# Fitting a nanobody to a bacterial Pleckstrin homology domain

A glutamate on a β-strand, with arginines close by on either side, marks this site on a bacterial Pleckstrin homology domain-containing protein from Streptosporangiaceae. Around the strand lie a short helix, a loop and the C-terminal helix.

Target sequence: MFQVEIRDGMLVLRHEPWTRLLVGRARTSVPLAAIREVRLVPAPLAEARGLRRGLVVSGFLKVGVWTGLDGVKRLICARRAPGVRIILHRRITGIDELVLSVGDAERLRARIAGVSA

Starting nanobody (VHH): EVQLLESGGGEVQPGGSLRLSCAASGFTIGDASMSWYRQAPGKQREWVSTIYRSGRMVYAESVKGRFTISRDNAKNTLYLQMSSLRAEDTAVYYCAKRPAIIGPTTVRFGNYWGQGTLVTVKP

All structures and outcomes described here were computed rather than measured. Each mutant was compared with the parent sequence, meaning the best design up to that point. Numbering is sequential along each chain and follows no antibody scheme.

## Arg98Ser + Arg108Tyr

In the binder's CDR3, Arg98 hydrogen-bonded to the target backbone at Leu32 and Ile35, while Arg108 formed a salt bridge with target Glu37. With serine and tyrosine in their places, the mutant ranked far worse. It could not be placed reliably on the target, and the loss of either interaction may have been responsible.

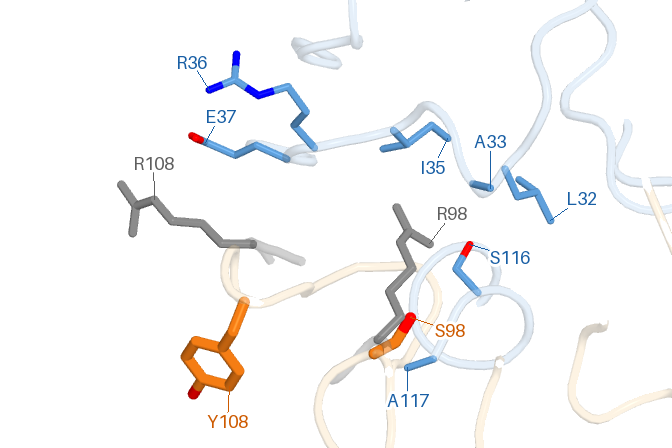
Arg98Ser + Arg108Tyr laid onto the parent's pose, with old side chains gray, new ones orange and target residues, including Leu32, Ile35 and Glu37, blue. The close-ups each come from a single predicted structure, whose polar contacts are dashed; the text goes by what most predictions agree on, which may be fewer bonds.

## Arg56His

Arg56 in CDR2 formed a salt bridge with Asp8 in the target's loop. Histidine was predicted to boost binding, and this mutant became the parent sequence. His56 lay against Asp8 and hydrogen-bonded to it, suggesting that a shorter, less flexible side chain served here without needing a full positive charge.

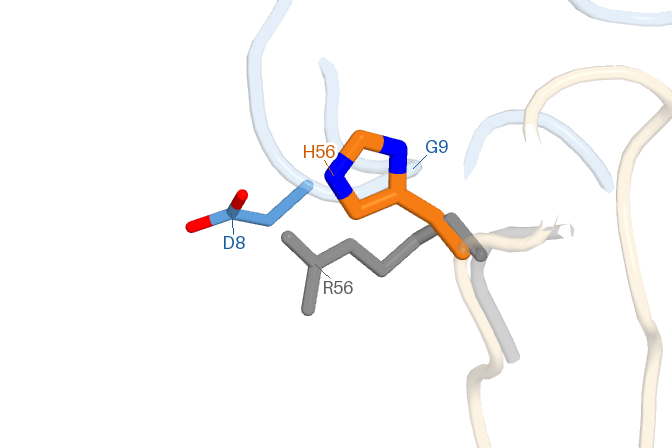
Arg56His beside target Asp8 and Gly9.

## Ser33Asn + Arg53Tyr

Ser33 in CDR1 hydrogen-bonded to the target backbone at Ser116, and Arg53 in CDR2 did so at Gly114 and Ala117. The double mutant was far less likely to bind, by the model. No dependable pose emerged. Either mutation could have disturbed the hold on the target's C-terminus.

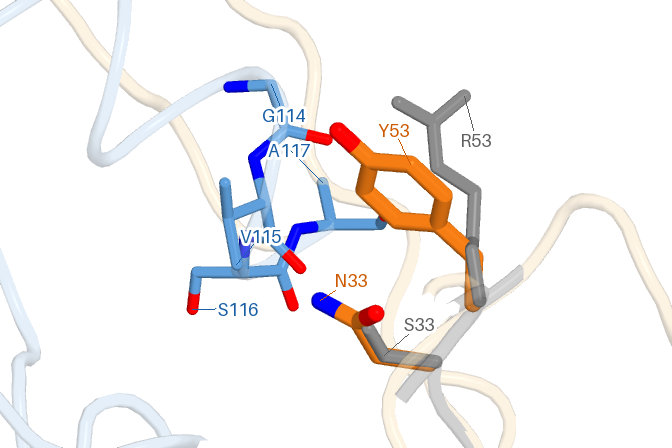
Ser33Asn + Arg53Tyr laid onto the parent's pose, with target Gly114 through Ala117.

## Arg98Lys + Thr106Val

In the parent sequence, Arg98 bonded to the target backbone at Leu32, Ala33, Ile35 and Ser116, and Thr106 in CDR3 rested against target Glu37 and Arg39. The modelled interaction got much weaker, and the binding geometry became uncertain. Lysine keeps the charge but probably cannot reproduce arginine's spread of hydrogen bonds, although the valine may also have contributed.

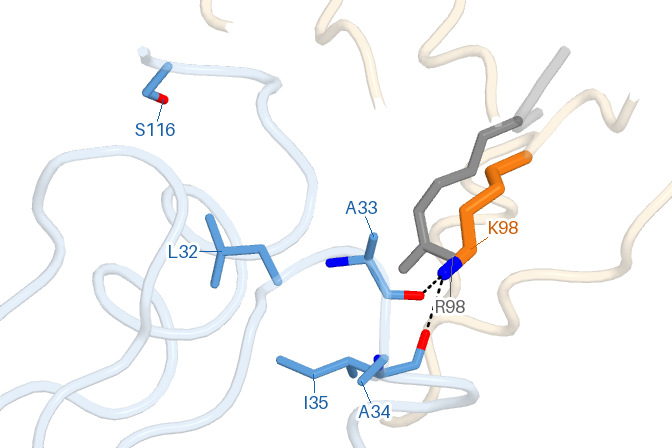
Arg98Lys near target Leu32, Ala33, Ile35 and Ser116.

## Ser33Val + Pro99Val

Binder Ser33 touched target Ala117 alongside its bond to Ser116, whereas Pro99 in CDR3 made no consistent contact. The pair of valines ranked far better and was carried forward. Val33 nestled against target Ser116 and Ala117, Val99 grazed Ala117, and binder Arg98 gained contact with Ala117 too. Better nonpolar packing or a CDR3 freed from proline's constraint could explain the gain, but neither mutation was tested alone.

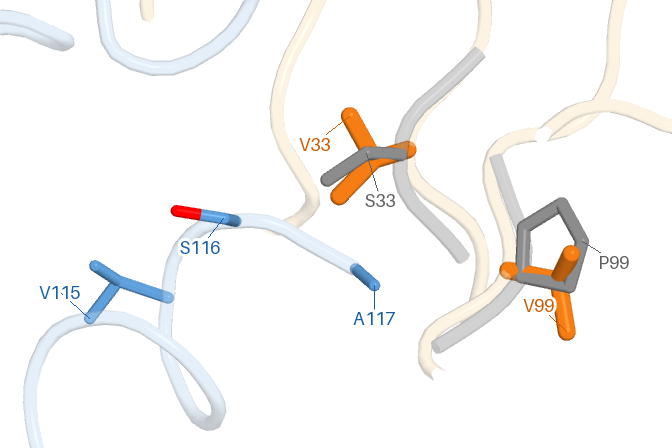
Ser33Val + Pro99Val with target Val115, Ser116 and Ala117.

## Gly103Ser

Gly103 in CDR3 hydrogen-bonded through its backbone to target Arg109. Serine ranked about the same, so the parent sequence stayed. The bond persisted, presumably because it did not depend on a side chain.

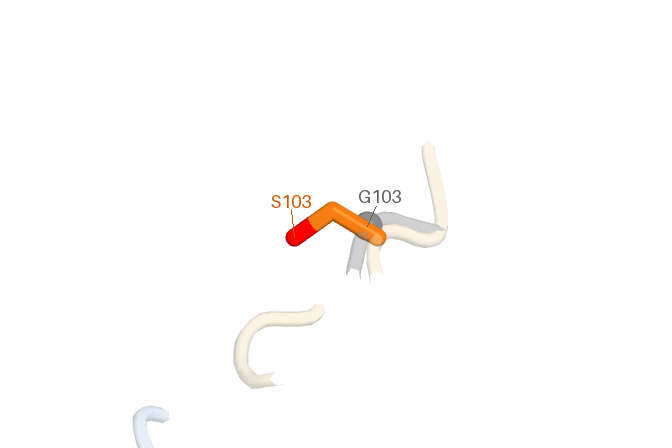
Gly103Ser, with no target residue close enough to be drawn.

## Thr106Pro

Binder Thr106 touched target Glu37, and its backbone bonded to target Arg109. Proline was predicted to diminish binding. It contacted target Glu37 and Arg39, but binder positions 103 and 106 lost their bonds to Arg109 while Thr105 gained one. The rigid ring may have distorted the stretch of CDR3 that pairs with the target's strand.

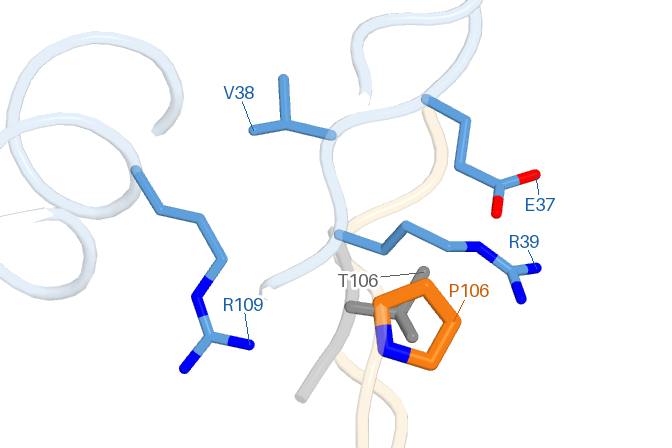
Thr106Pro with target Glu37, Val38, Arg39 and Arg109.

## Phe109Glu

Phe109 in CDR3 sat between target Ile35 and Arg36 on one side and Ile112, Ala113, Ser116 and Ala117 on the other. The glutamate mutant was far inferior by the score and had no trustworthy pose. A charged group was probably a poor substitute for a ring in this largely nonpolar pocket.

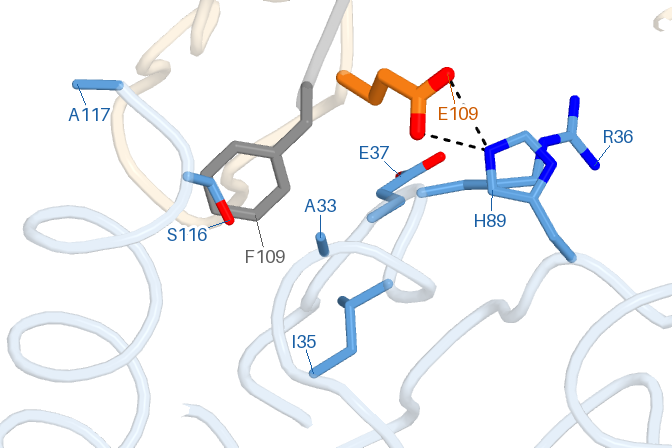
Phe109Glu near target Ile35, Arg36 and Ser116.

## His56Ala + Val58Thr

In CDR2, His56 now simply rested on target Asp8, and Val58 on target Gly9. This mutant was superior by the score and became the parent sequence. Ala56 and Thr58 kept the same partners, while binder Tyr52 lost its hydrogen bond to Gly9. The contacts did not explain the gain or show which mutation supplied it.

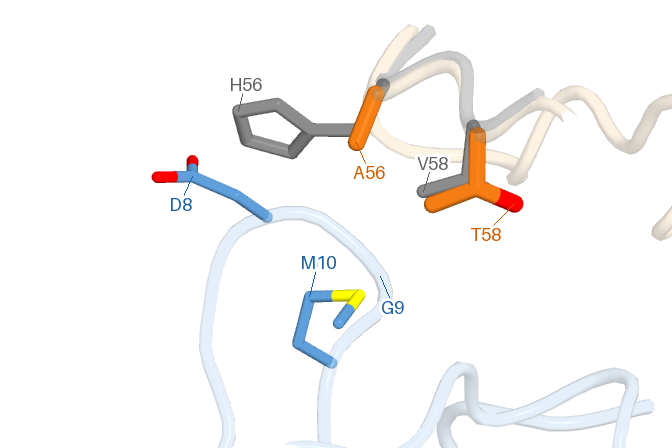
His56Ala + Val58Thr beside target Asp8, Gly9 and Met10.

## Val107Trp

Val107 in CDR3 paired backbone to backbone with target Val38 and leaned on target Arg109 and Ala113. With tryptophan, the modelled interaction got weaker. Those contacts survived, but binder Phe109 lost touch with target Ile112, and binder Gln44 and Gly103 lost hydrogen bonds. The bulky ring seems to have nudged the interface out of position.

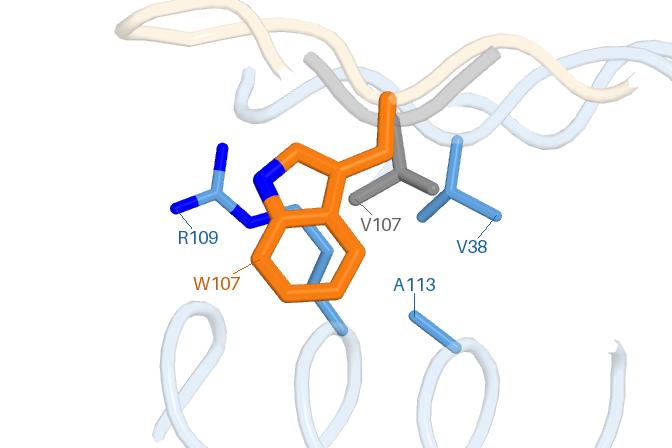
Val107Trp with target Val38, Arg109 and Ala113.

## Phe109Asp

Besides filling its pocket, binder Phe109 paired with the backbone of target Arg36. Aspartate made the nanobody much less likely to bind, by the model. As with glutamate, the complex could not be predicted with confidence, again suggesting a need for nonpolar bulk.

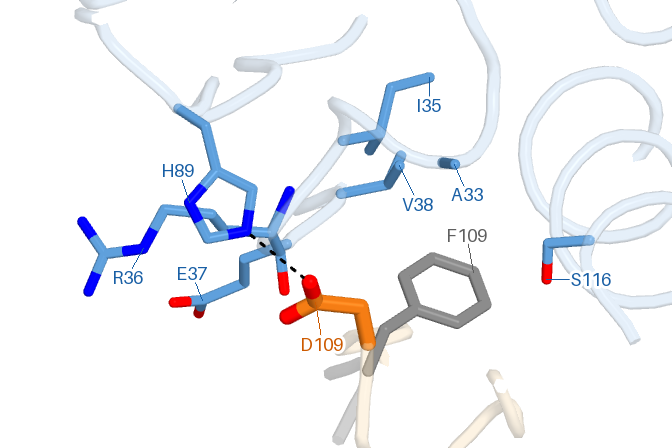
Phe109Asp near target Ile35, Arg36, Val38 and Ser116.

## Val33Gln + Thr105Asp

Binder Val33 touched target Ser116 and Ala117, and Thr105 in CDR3 paired with the backbone of target Leu40. The mutant ranked worse. Asp105 kept the pairing, but binder Gln33 and Phe109 did not reach Ala117, and Arg98 lost its bond to Ser116. A looser fit around the target's C-terminus is a plausible cause, though the new charge could also have mattered.

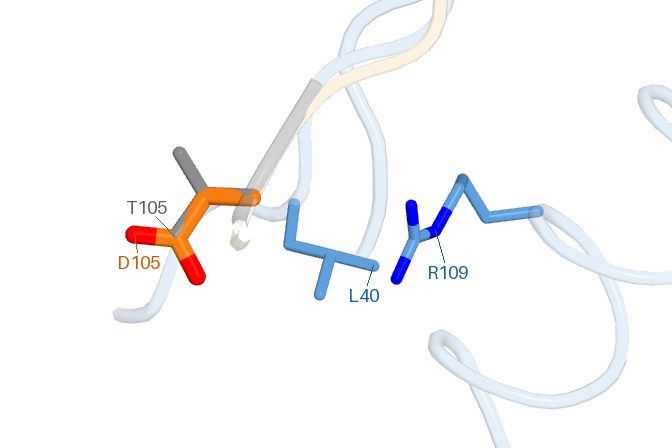
Thr105Asp with target Leu40 and Arg109.

## Thr58Asp + Phe109Tyr

Binder Thr58 lay against target Gly9, while Phe109 occupied the pocket between strand and helix. Together the mutations were predicted to diminish binding sharply. Asp58 only brushed target Met10 and Pro31. Tyr109 hydrogen-bonded to the backbone of target Ala113 but no longer packed against that residue or Ile112. The hydroxyl may have displaced the ring, with an unknown share of the loss due to the aspartate.

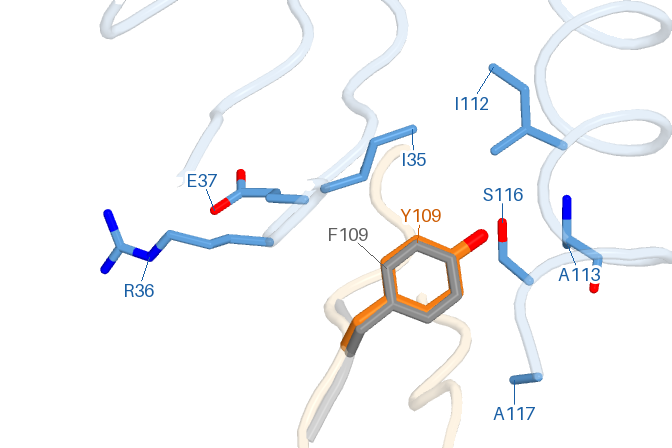
Phe109Tyr among target Ile35, Arg36, Ile112 and Ala113.

## Ala56Asn

Binder Ala56 touched target Asp8. Asparagine left predicted binding essentially unchanged and was not kept. It made the same contact, so its amide apparently added little.

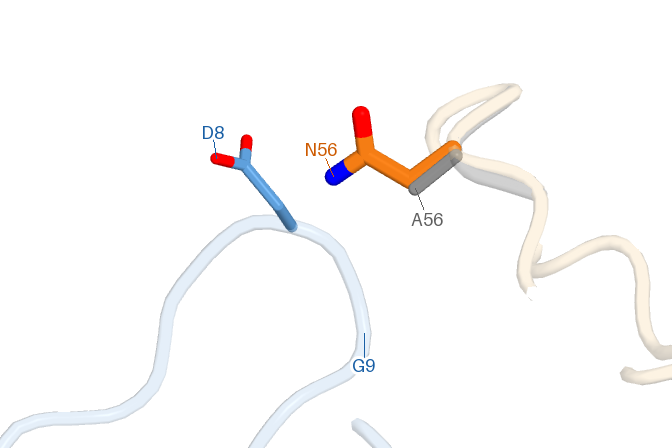
Ala56Asn beside target Asp8 and Gly9.

## Arg98Trp + Arg108Lys

Binder Arg98 linked the target's short helix and C-terminus through hydrogen bonds, and Arg108 lay against target Glu37. The mutant ranked far worse. Lys108 still touched Glu37, while Trp98 contacted target Leu32, Ala33, Val115 and Ser116 without any hydrogen bonds. Losing those bonds is the likelier cause, although the two mutations were not separated.

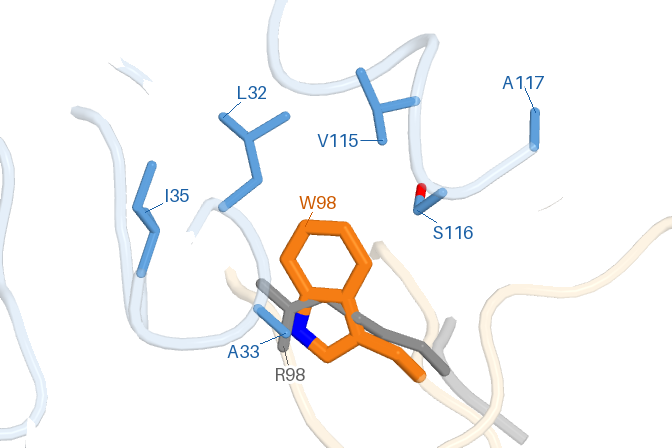
Arg98Trp with target Leu32, Ala33, Val115 and Ser116.

## Ala56Ser + Thr105Asn

Binder Ala56 met target Asp8, and Thr105 paired with target Leu40. The mutant was level with the parent sequence by the score and was set aside. Both contacts remained, consistent with a tolerant position 56 and a mainly backbone role for position 105.

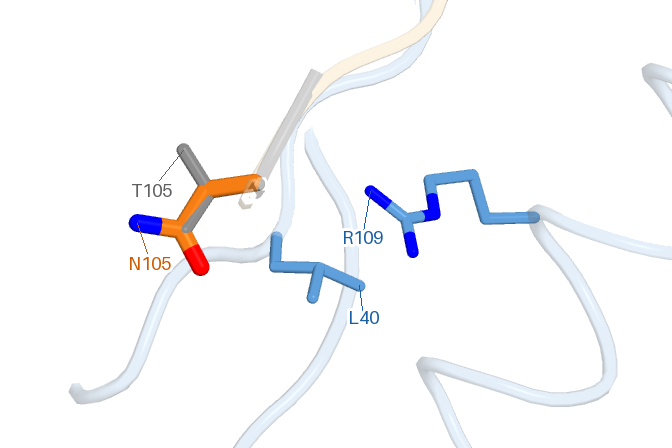
Thr105Asn with target Leu40 and Arg109.

## Gly103Tyr + Thr106Leu

The backbone of binder Gly103 bonded to target Arg109, and Thr106 lay across target Glu37 and Arg39. The modelled interaction held roughly steady, and neither mutation was adopted. Both new residues preserved those contacts, which suggests that these positions had room for larger side chains.

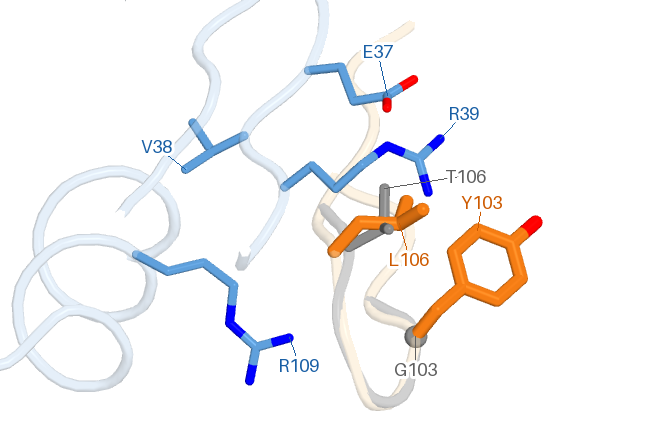
Gly103Tyr + Thr106Leu with target Glu37, Arg39 and Arg109.

## Ala56Thr + Arg98Tyr

Binder Ala56 sat against target Asp8, while Arg98 bonded to the target backbone at Leu32, Ala33, Ile35 and Ser116. By the score, this mutant was far inferior. Thr56 scarcely reached Asp8, and Tyr98 kept the bonds to Leu32 and Ile35 but lost those to Ala33 and Ser116. A hydroxyl probably replaced arginine's charged head only in part, though threonine may have added to the loss.

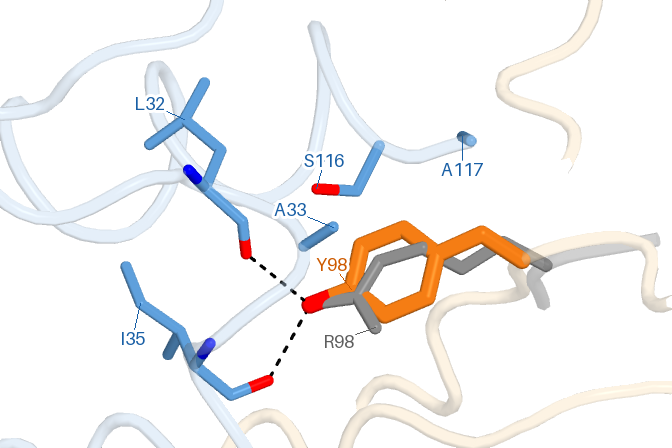
Arg98Tyr with target Leu32, Ala33, Ile35 and Ser116.

## Met57Thr + Val99Ile

Met57 in CDR2 had no lasting contact with the target, and Val99 in CDR3 only skimmed target Ala117. The mutant was about as likely to bind as the parent sequence, by the model, and was not retained. Thr57 and Ile99 made only glancing contact with target Asp8 and Ala117, respectively, probably too little to matter.

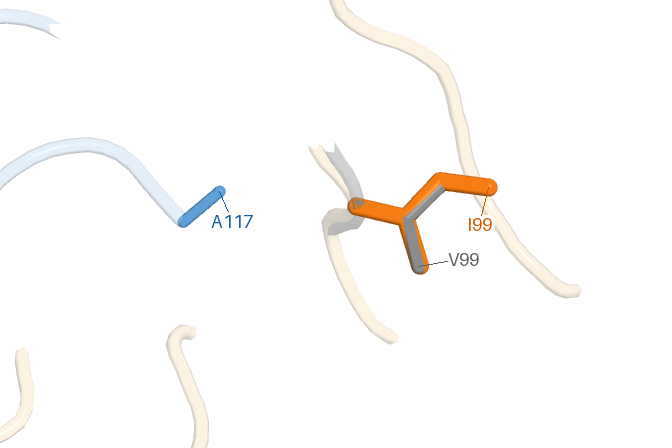
Val99Ile beside target Ala117.

## The resulting design

The best design carried Ser33Val + Arg56Ala + Val58Thr + Pro99Val. It ranked far better than the starting nanobody, and its interface was predicted with confidence.

Final sequence: EVQLLESGGGEVQPGGSLRLSCAASGFTIGDAVMSWYRQAPGKQREWVSTIYRSGAMTYAESVKGRFTISRDNAKNTLYLQMSSLRAEDTAVYYCAKRVAIIGPTTVRFGNYWGQGTLVTVKP

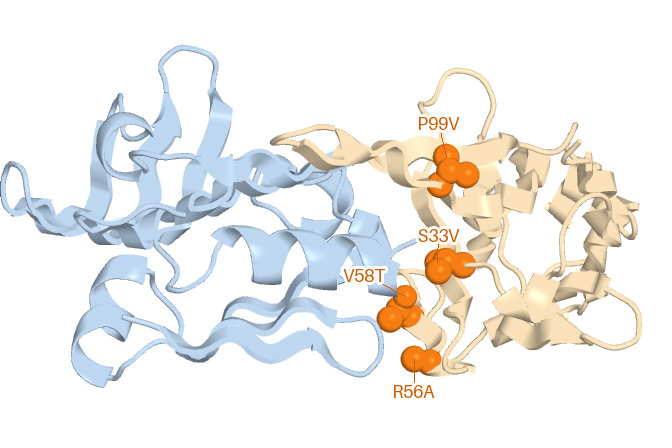
The whole final complex, with the target pale blue, the binder pale orange and the side chains that differ from the start as orange spheres.

## What this target wants from a binder

The predictions favor a CDR3 that runs along the target's strand, with the backbones of binder positions 105, 107 and 109 pairing with target Leu40, Val38 and Arg36. Two binder side chains appear to anchor it: Phe109 in the nonpolar pocket, and Arg98 donating hydrogen bonds to the target backbone. Every mutant lacking either ranked far worse, although Arg98 was never changed alone.

Around this core, the predictions favor valines at binder positions 33 and 99, taken together, near the target's C-terminus, and a compact valine at 107. Against the target's loop they favor a small residue at 56, whether alanine, serine or asparagine, alongside Thr58. Binder Gln44, Trp47 and Tyr52 added contacts but were not varied, while Arg53 and Arg108 were changed only in double mutants. Positions 103 and 106 tolerated larger side chains.

The changes to avoid, by the model, are an acidic residue at 109, proline at 106, tryptophan at 107 and, on the less direct evidence of paired mutations, tyrosine at 109, an amide side chain at 33 and replacement of Arg98.